Notes on a two-helix minibinder against a leucine-rich repeat protein

The target was a leucine-rich repeat domain-containing protein from Flavobacteriaceae; such repeats typically stack into a curved solenoid.

Target sequence: MSFSQTNERWKTENLKDLKVFTELEIALEHPSEVEILDLGGQNLKEIPKKISEFKNLRVLLLGWRPKKDLDSSTHKMAKNIGGGYLHLDRKKGTVLEYNYIENLTPELLTLQKLEYLELDYNLIKSLPKELANLKNLKQVSLYGNWTIFKNHKIVEDLELIMPNCEFLTANNYIKKRKKKD

The site combined aromatic residues (F3, Y98, Y100, Y121, W146, F149, Y173) with basic ones (K45, K150, R177, K178) and glycine-containing loops around G84 and G144. The binder was a minibinder of 74 residues.

Starting binder sequence: DDDDDLEDLEDLIKFFIFQLIFMIAVFLRKLKEAAESGSKDAKEKIKKIIKEFKEELKEFLKFFKETIEDVLKD

The two are predicted to dock like this:
Amino acid sequence: MSFSQTNERWKTENLKDLKVFTELEIALEHPSEVEILDLGGQNLKEIPKKISEFKNLRVLLLGWRPKKDLDSSTHKMAKNIGGGYLHLDRKKGTVLEYNYIENLTPELLTLQKLEYLELDYNLIKSLPKELANLKNLKQVSLYGNWTIFKNHKIVEDLELIMPNCEFLTANNYIKKRKKKD
Amino acid sequence: DDDDDLEDLEDLIKFFIFQLIFMIAVFLRKLKEAAESGSKDAKEKIKKIIKEFKEELKEFLKFFKETIEDVLKD
Repeated sequence: MSFSQTNERWKTENLKDLKVFTELEIALEHPSEVEILDLGGQNLKEIPKKISEFKNLRVLLLGWRPKKDLDSSTHKMAKNIGGGYLHLDRKKGTVLEYNYIENLTPELLTLQKLEYLELDYNLIKSLPKELANLKNLKQVSLYGNWTIFKNHKIVEDLELIMPNCEFLTANNYIKKRKKKD
Repeated sequence: DDDDDLEDLEDLIKFFIFQLIFMIAVFLRKLKEAAESGSKDAKEKIKKIIKEFKEELKEFLKFFKETIEDVLKD
């Protein structure tokens, strides 16, 4: 499996048909109904404090999204992260929208039903040990976080106490290739 | 097998390309913020941002080269 498919791995049989909320203010109207929240590509510098209101949240996506004003062919390429498409708009930058989150906040750690957390292409510098208290957490995706790439011990320490949670990183992808040899 | 190794290498290269694209996006965002912060100190902030990006890019390219060399060595 290539790393370009990581943002689709949460779509298991029991999750694939659930409503995906993409706007925080709309999700906050009925927070108990929100099981899947996709705030990717919203220029966030931090995880919203009100994230703790989503007591039934199972999937939280905080990575990237294609820009809305792309033509259909460019949009298809942007969604296929494996295509590596770069289109610089003088006012908008790239064909993808990102977040720029540096830290996991205490509010995230209250999400006891969380199963999938995607933080691809953020600025995460550390991971709290308390992440292990999220007993339902099956996968944390951290591709594109440069500090973690440079200092993977941050993730390795958590892997020792979270054996049922898969951490998706470029470092782990590279290790997996070397073990095949 | 050889076919799997080539596909893995392609995926690894795509990872580094995507990381570089994101590094550029962060750099451009910092430049925009510095330009909007205030005219008097914007020039010095921009110089610092450029210097830090150059240093980060050098480190990135070194890591990329070493990673690819390790894969090709095996």

In the starting model, binder helix 1 supplied most of the contacts. F15, F18, F22 and V26 lay along the target's aromatic residues, while D8 paired with target R177 and E33 with K45. Binder helix 2 added F60 and F63 near W146, and E59 and D70 near K150 and K178. The binding effects described here are plausible, but they and the structures are computed predictions, not measurements. Each mutant was compared with the reference, meaning the best design so far.

The first mutant carried the changes F15H, F22L and R29F, all on helix 1. Predicted affinity fell sharply, and the starting design stayed the reference. F22 had packed against target Y98, Y100, Y121, N122 and L123; L22 kept only Y98 and Y121. H15 gained a hydrogen bond to Y121 but gave up Y143 and F149, and F29 packed on K45 instead of Y100. The loss of aromatic surface at 15 and 22 may have contributed.

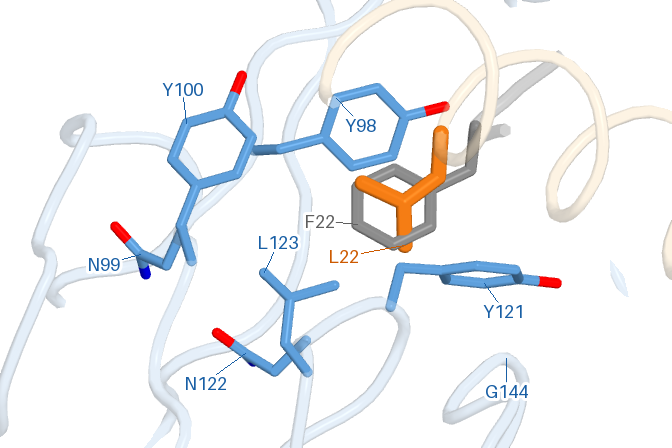
Close-up of F22L, with the old side chain gray, the new one orange and target residues including Y98, Y100, Y121 and L123 blue. Each close-up shows one of several predicted models, with close polar atoms joined by dashes; the text goes by what most predictions agree on, which may be fewer bonds.

The next mutant combined F22H and R29F on helix 1 with F60L on helix 2. Its predicted affinity rose, so H22, F29 and L60 were carried forward in a new reference. H22 gave up Y100 and L123, but its side chain now hydrogen-bonded to the backbone of target Y121 and G144. F29 packed on K45 and Y100, where R29 had sat close to the like-charged K45. L60 still covered W146. The binder also shifted in its modelled position, so the gain could not be assigned to one change; relief of the charge clash at 29 was one possible part.

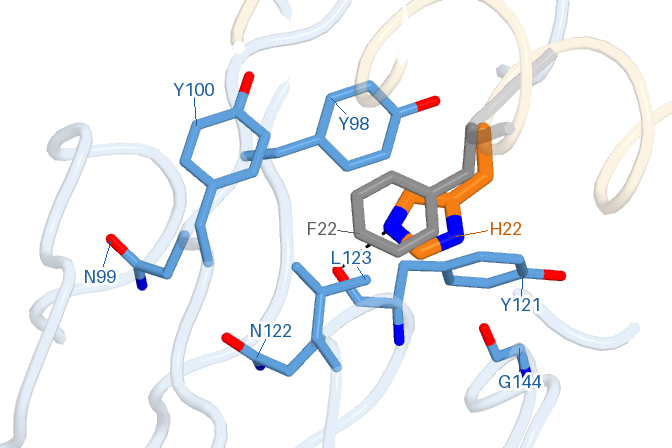
Close-up of F22H beside target Y98, Y121, N122 and G144.

K14R, A25S and F63L were then tried together. Predicted affinity fell, and the reference was kept. K14 had only grazed the target's first residues, and R14 found no lasting partner. S25 still packed on Y98, and L63 even added W146 to its contact with F149. Binder E59 lost a hydrogen bond to W146, but the contacts did not clearly explain the drop.

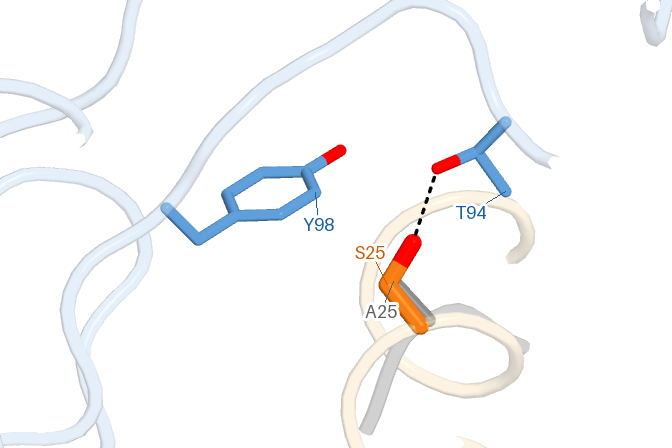
Close-up of A25S near target Y98 and T94.

Another mutant held Q19Y, I21D and F29H. A large fall in predicted affinity followed, leaving the reference in place. Y19 left W146 for F149 and A170 while keeping G144. I21 had packed on L86; D21 instead hydrogen-bonded to Y98. H29 kept Y100 but lost K45. Putting a charged side chain where a greasy one had packed was probably unfavorable, though the three changes were not separated.

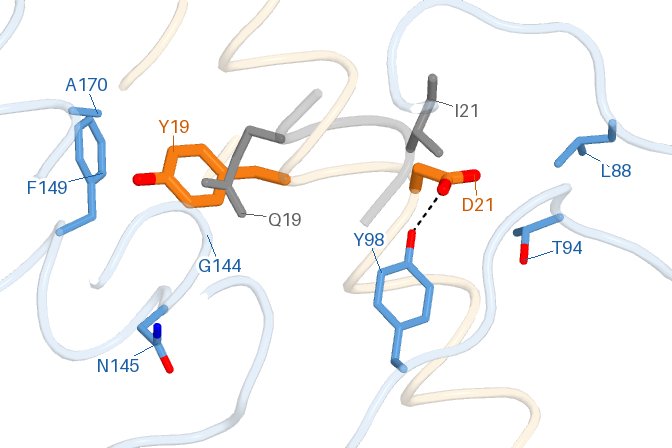
Close-up of Q19Y and I21D, with target Y98, G144, F149 and A170 among the residues drawn.

The following mutant had L12K, F15G and F18L. Predicted affinity went down, and the reference stood. K12 lost the packing of L12 on target I174. G15, with no side chain beyond hydrogen, retained only a trace of contact with F3, where F15 had also covered F149 and A170. L18 still reached S4, G84 and Y121 but not G82. The lost hydrophobic surface likely mattered, without showing which position cost most.

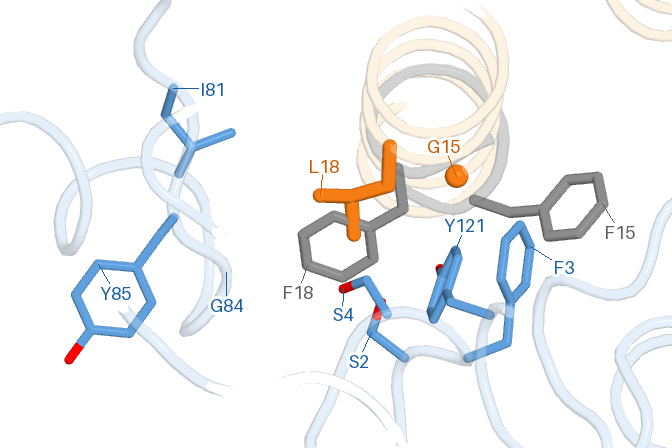
Close-up of F18L and F15G near target F3, S4, G84 and Y121.

D4S, I24P and E56A came next. Predicted affinity dropped steeply, so none was kept. S4 made no steady contact, and A56 lost most of the packing of E56 on W146. P24 actually gained packing on L86, but proline fits poorly inside a helix, which may have outweighed that contact. Binder E7 also lost its salt bridge to R177, and Q19 its packing on W146.

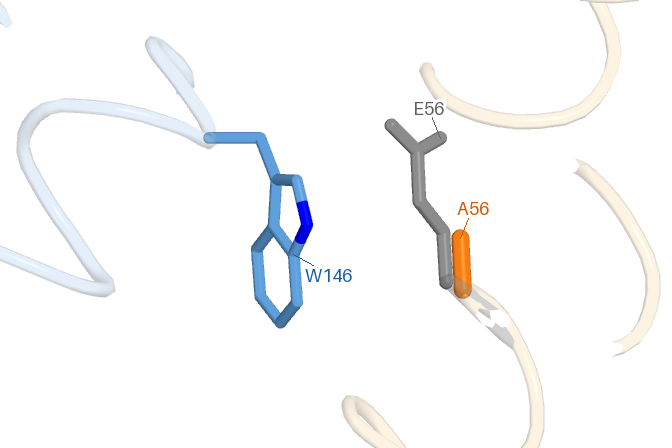
Close-up of E56A beside target W146.

A mutant with F18W, I21F and E59Y was modelled after that. Predicted affinity was essentially unchanged, and the reference remained. W18 spread over W64, G84, H87, L96 and Y121, and its side chain hydrogen-bonded to the backbone of G84. F21 exchanged L86 for H87 and L88. Y59 packed on W146 and K150 but gave up the salt bridge to K150 made by E59. New aromatic contacts may have offset the lost charge pairing.

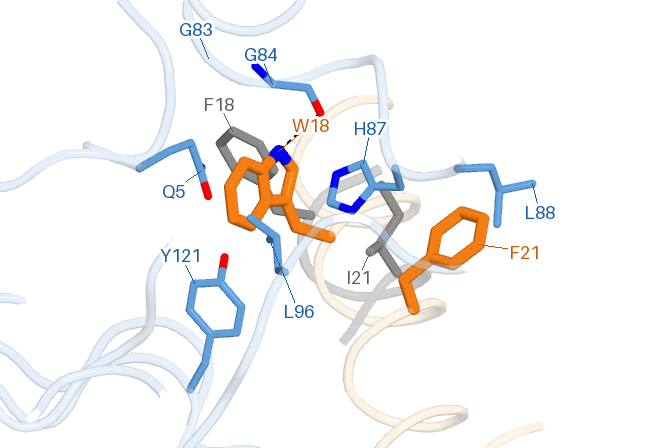
Close-up of F18W and I21F, with target G84, H87, L88 and Y121 among the residues drawn.

D8Y and F29Y on helix 1 were joined with E56D on helix 2. Up went the predicted affinity, and Y8, Y29 and D56 entered the reference beside H22 and L60. D8 had formed a salt bridge with R177; Y8 packed on Y173 and R177 instead, while binder D5 took up a salt bridge with R177. Y29 kept the contacts of F29 with K45 and Y100. D56 still packed on W146 and added a hydrogen bond to it and a salt bridge with K150. The extra charge pairing was a plausible contributor, but the changes came as a set.

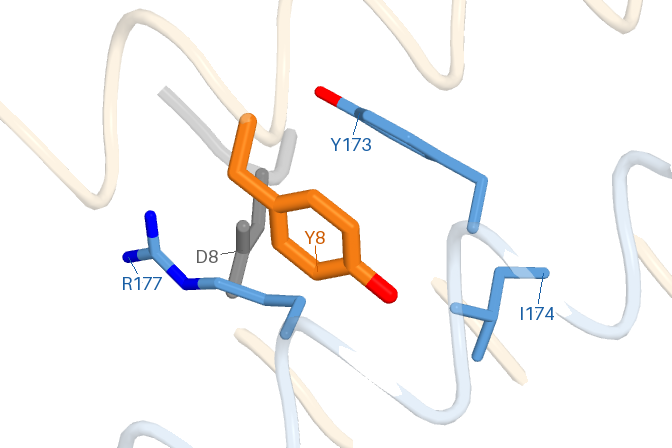
Close-up of D8Y near target Y173, I174 and R177.

Against this new reference, a mutant carried K14R, F15Y and Q19R. Predicted affinity declined, and the changes were dropped. Y15 kept F3 and A170 but not F149. R19 still packed on G144 and W146, yet lost the side-chain hydrogen bond that Q19 had made to the backbone of G144. That missing bond may have contributed. R14, like K14, made only fleeting contact.

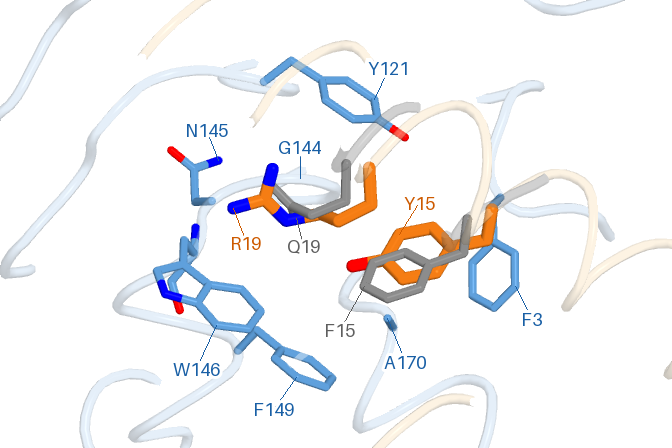
Close-up of F15Y and Q19R, with target F3, G144, W146 and F149 among the residues drawn.

D11E, F15K and V26A formed the next set. Predicted affinity held about level, and the reference was retained. E11 still packed on Y173 but lost its hydrogen bonds to that residue and to the backbone of F3. K15 moved from F3, F149 and A170 to Y143 and Y173, and A26 had only slight contact with Y100 and L123. The long chain of K15 may have helped by finding other aromatic partners; otherwise the level result was not obvious from the contacts.

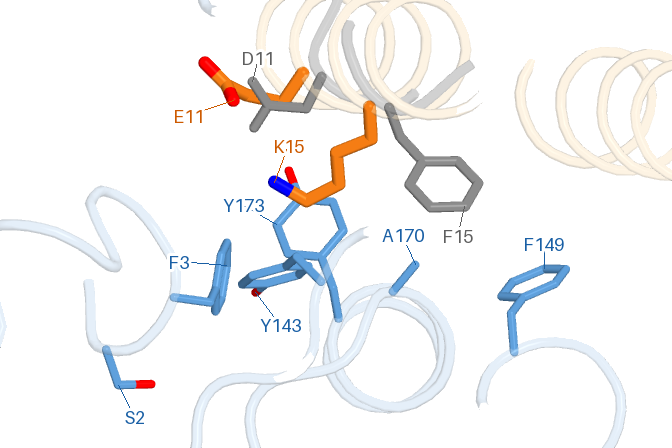
Close-up of F15K and D11E near target F3, Y143, F149 and Y173.

The changes Y8E, K14F and D56E were then tested together. The mutant had lower predicted affinity than the reference, which stayed as it was. E8 lost the firm packing of Y8 on Y173 and R177. E56 kept W146 but lost both the hydrogen bond to it and the salt bridge with K150. F14 gained no steady contact. Weaker contacts at 8 and 56 together offered a reasonable explanation.

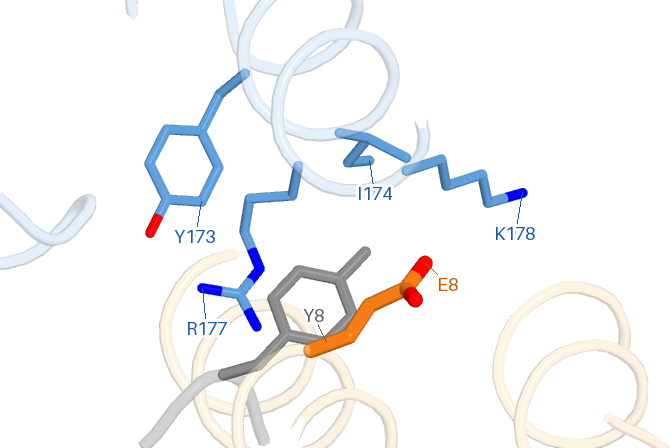
Close-up of Y8E near target Y173, I174, R177 and K178.

F15M, Q19E and E59D followed. Predicted affinity barely moved, and the reference was unchanged. M15 kept F3 and A170 and reached Y143 and Y173 in place of F149. E19 lost its packing but preserved the side-chain hydrogen bond to the backbone of G144. D59 still packed on W146 without the salt bridge to K150. The retained bond at 19 and the flexible, hydrophobic M15 may have compensated for the losses.

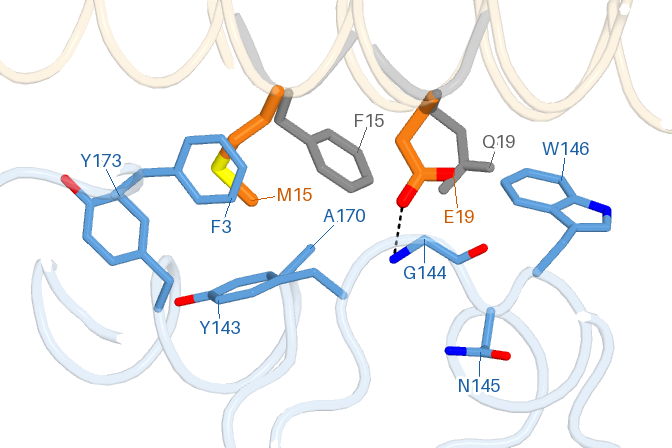
Close-up of F15M and Q19E, with target F3, Y143, G144 and W146 among the residues drawn.

In another mutant, Q19N and H22F were paired with F63E on helix 2. Predicted affinity fell, and the reference was kept. F22 recovered packing on Y100 and L123 but lost the hydrogen bonds of H22 to the backbone of Y121 and G144. The shorter N19 scarcely met G144, and E63 lost I174 while keeping F149. Fewer polar links to the loop may have outweighed the extra aromatic packing.

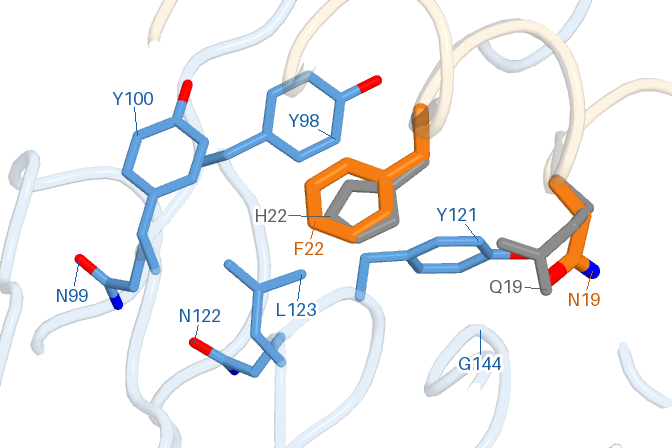
Close-up of H22F and Q19N around target Y98, Y121, N122 and G144.

E7I, D11N and F63M were examined next. Predicted affinity stayed much the same, with no change of reference. N11 kept packing and a hydrogen bond to Y173 but lost F3. M63 traded I174 for W146 while holding F149, and E7 had made little contact to begin with. Similar hydrophobic cover from M63 may have helped keep the balance.

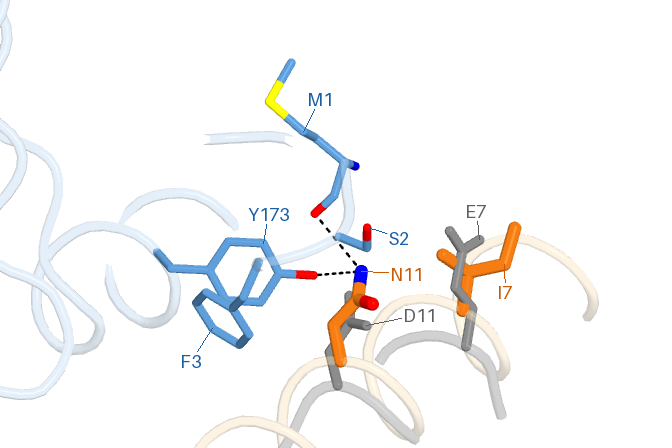
Close-up of D11N and E7I near target M1, S2, F3 and Y173.

The next mutant contained D11K, H22N and F63V. Its predicted affinity was lower, and the reference survived. K11 packed on M1 and Y173 and bonded to the backbone of M1, but lost F3 and the hydrogen bond to Y173. N22 kept Y98 and Y121 without the backbone hydrogen bonds of H22. V63 kept F149 but not I174. The lost polar contacts at 22 were one likely factor among several.

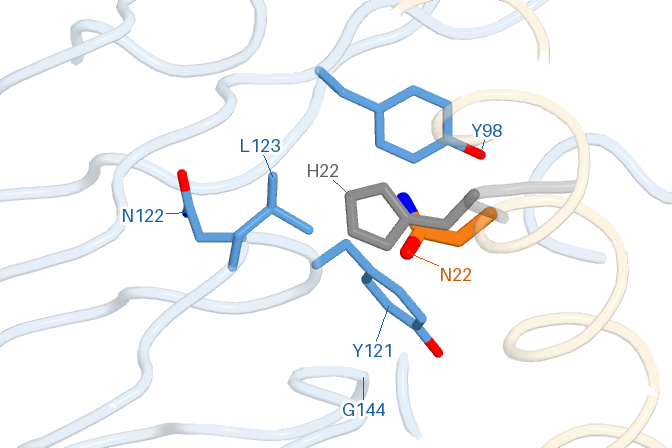
Close-up of H22N near target Y98, Y121, N122 and G144.

L12I, F18V and M23E were introduced together. A fall in predicted affinity left the reference standing. All three positions kept their listed partners: I12 on I174, V18 on G84 and Y121, and E23 on W146. The contact list therefore did not explain the result, although the smaller V18 and the charge of E23 may have made poorer hydrophobic partners.

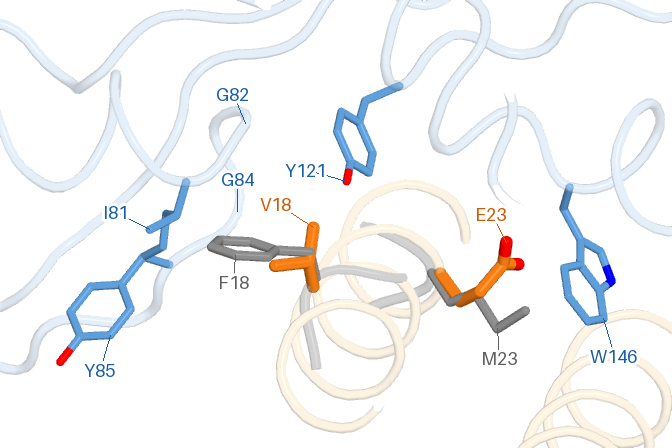
Close-up of F18V and M23E, with target G84, Y121 and W146 among the residues drawn.

D5L, L12Y and V26T made up another mutant. Predicted affinity decreased, so the reference was not replaced. L5 lost the salt bridge of D5 with R177. Y12 still packed on I174, while T26 held L123 but not Y100. Loss of the acid at 5 was a plausible cause, though T26 also brought a polar group into a hydrophobic contact.

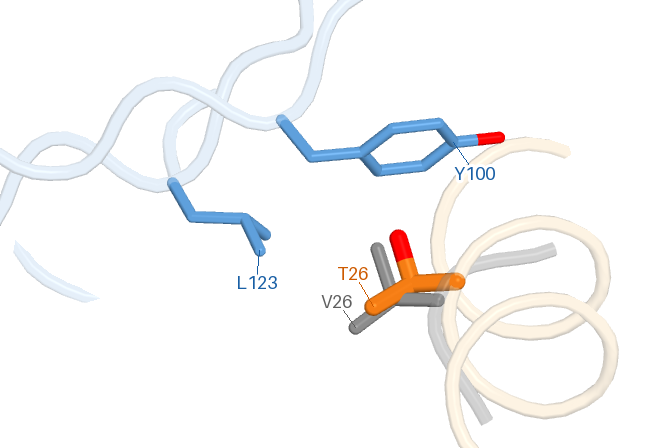
Close-up of V26T near target Y100 and L123.

The last mutant had Y8R, K14F and F18V. Predicted affinity fell once more, and the reference held. R8 still packed on R177 but lost Y173, placing two positive charges near each other, a likely penalty. V18 kept Y121 but not G84, and F14 again had no steady partner. Q19 also lost its hydrogen bond to the backbone of G144.

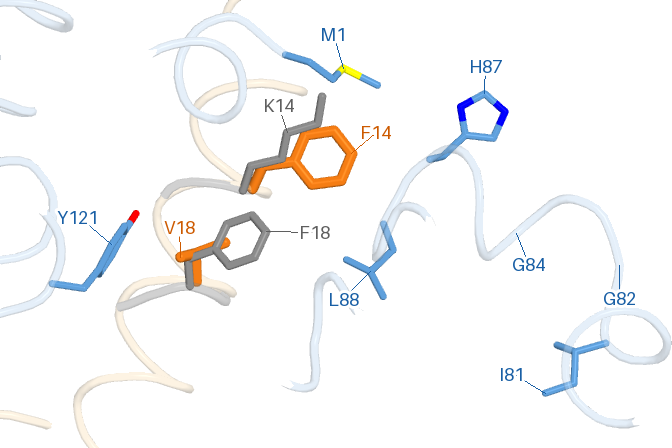
Close-up of F18V and K14F, with target M1, G84, L88 and Y121 among the residues drawn.

The overall best was therefore the reference carrying Y8, H22, Y29, D56 and L60, with higher predicted affinity than the starting design.

Final binder sequence: DDDDDLEYLEDLIKFFIFQLIHMIAVFLYKLKEAAESGSKDAKEKIKKIIKEFKEDLKELLKFFKETIEDVLKD

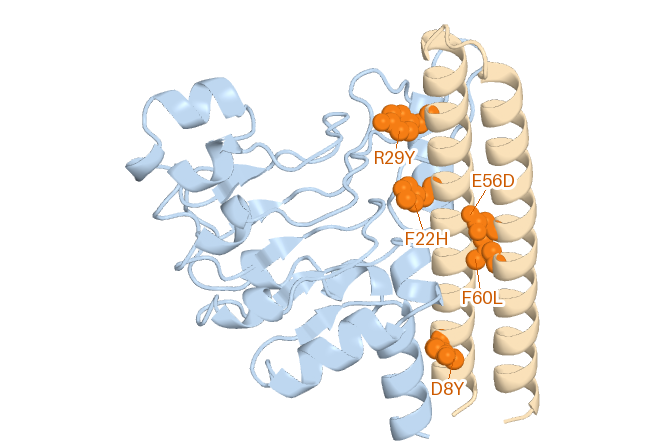
The whole final complex, with the target pale blue, the binder pale orange and the side chains that differ from the start shown as orange spheres.

Taken together, the predictions favored a helix 1 that joined aromatic packing to a few well-placed polar contacts. At binder 22, histidine was preferred, packing near Y98 and Y121 while bonding to the loop backbone; F22 and N22 both appeared in weaker mutants. At 19, Q or E could keep the side-chain bond to the backbone of G144, whereas Y, R and N lost it and came with falls. Position 18 favored a large aromatic, F or W, over L or V. Position 15 was more permissive: M and K came with level results, while H, G and Y came with falls.

Near R177, the predictions favored Y8 with an acid at 5, and disfavored E or R at 8. Y29 suited K45 and Y100. On helix 2, D56 was favored beside W146 and K150, and F or M at 63. Hydrophobic residues were the safer choice at 12 and 21, and a charge at 21 or proline at 24 was best avoided. Most of these lessons came from grouped changes, so they remain tentative; position 14, which never made firm contact, was left unresolved.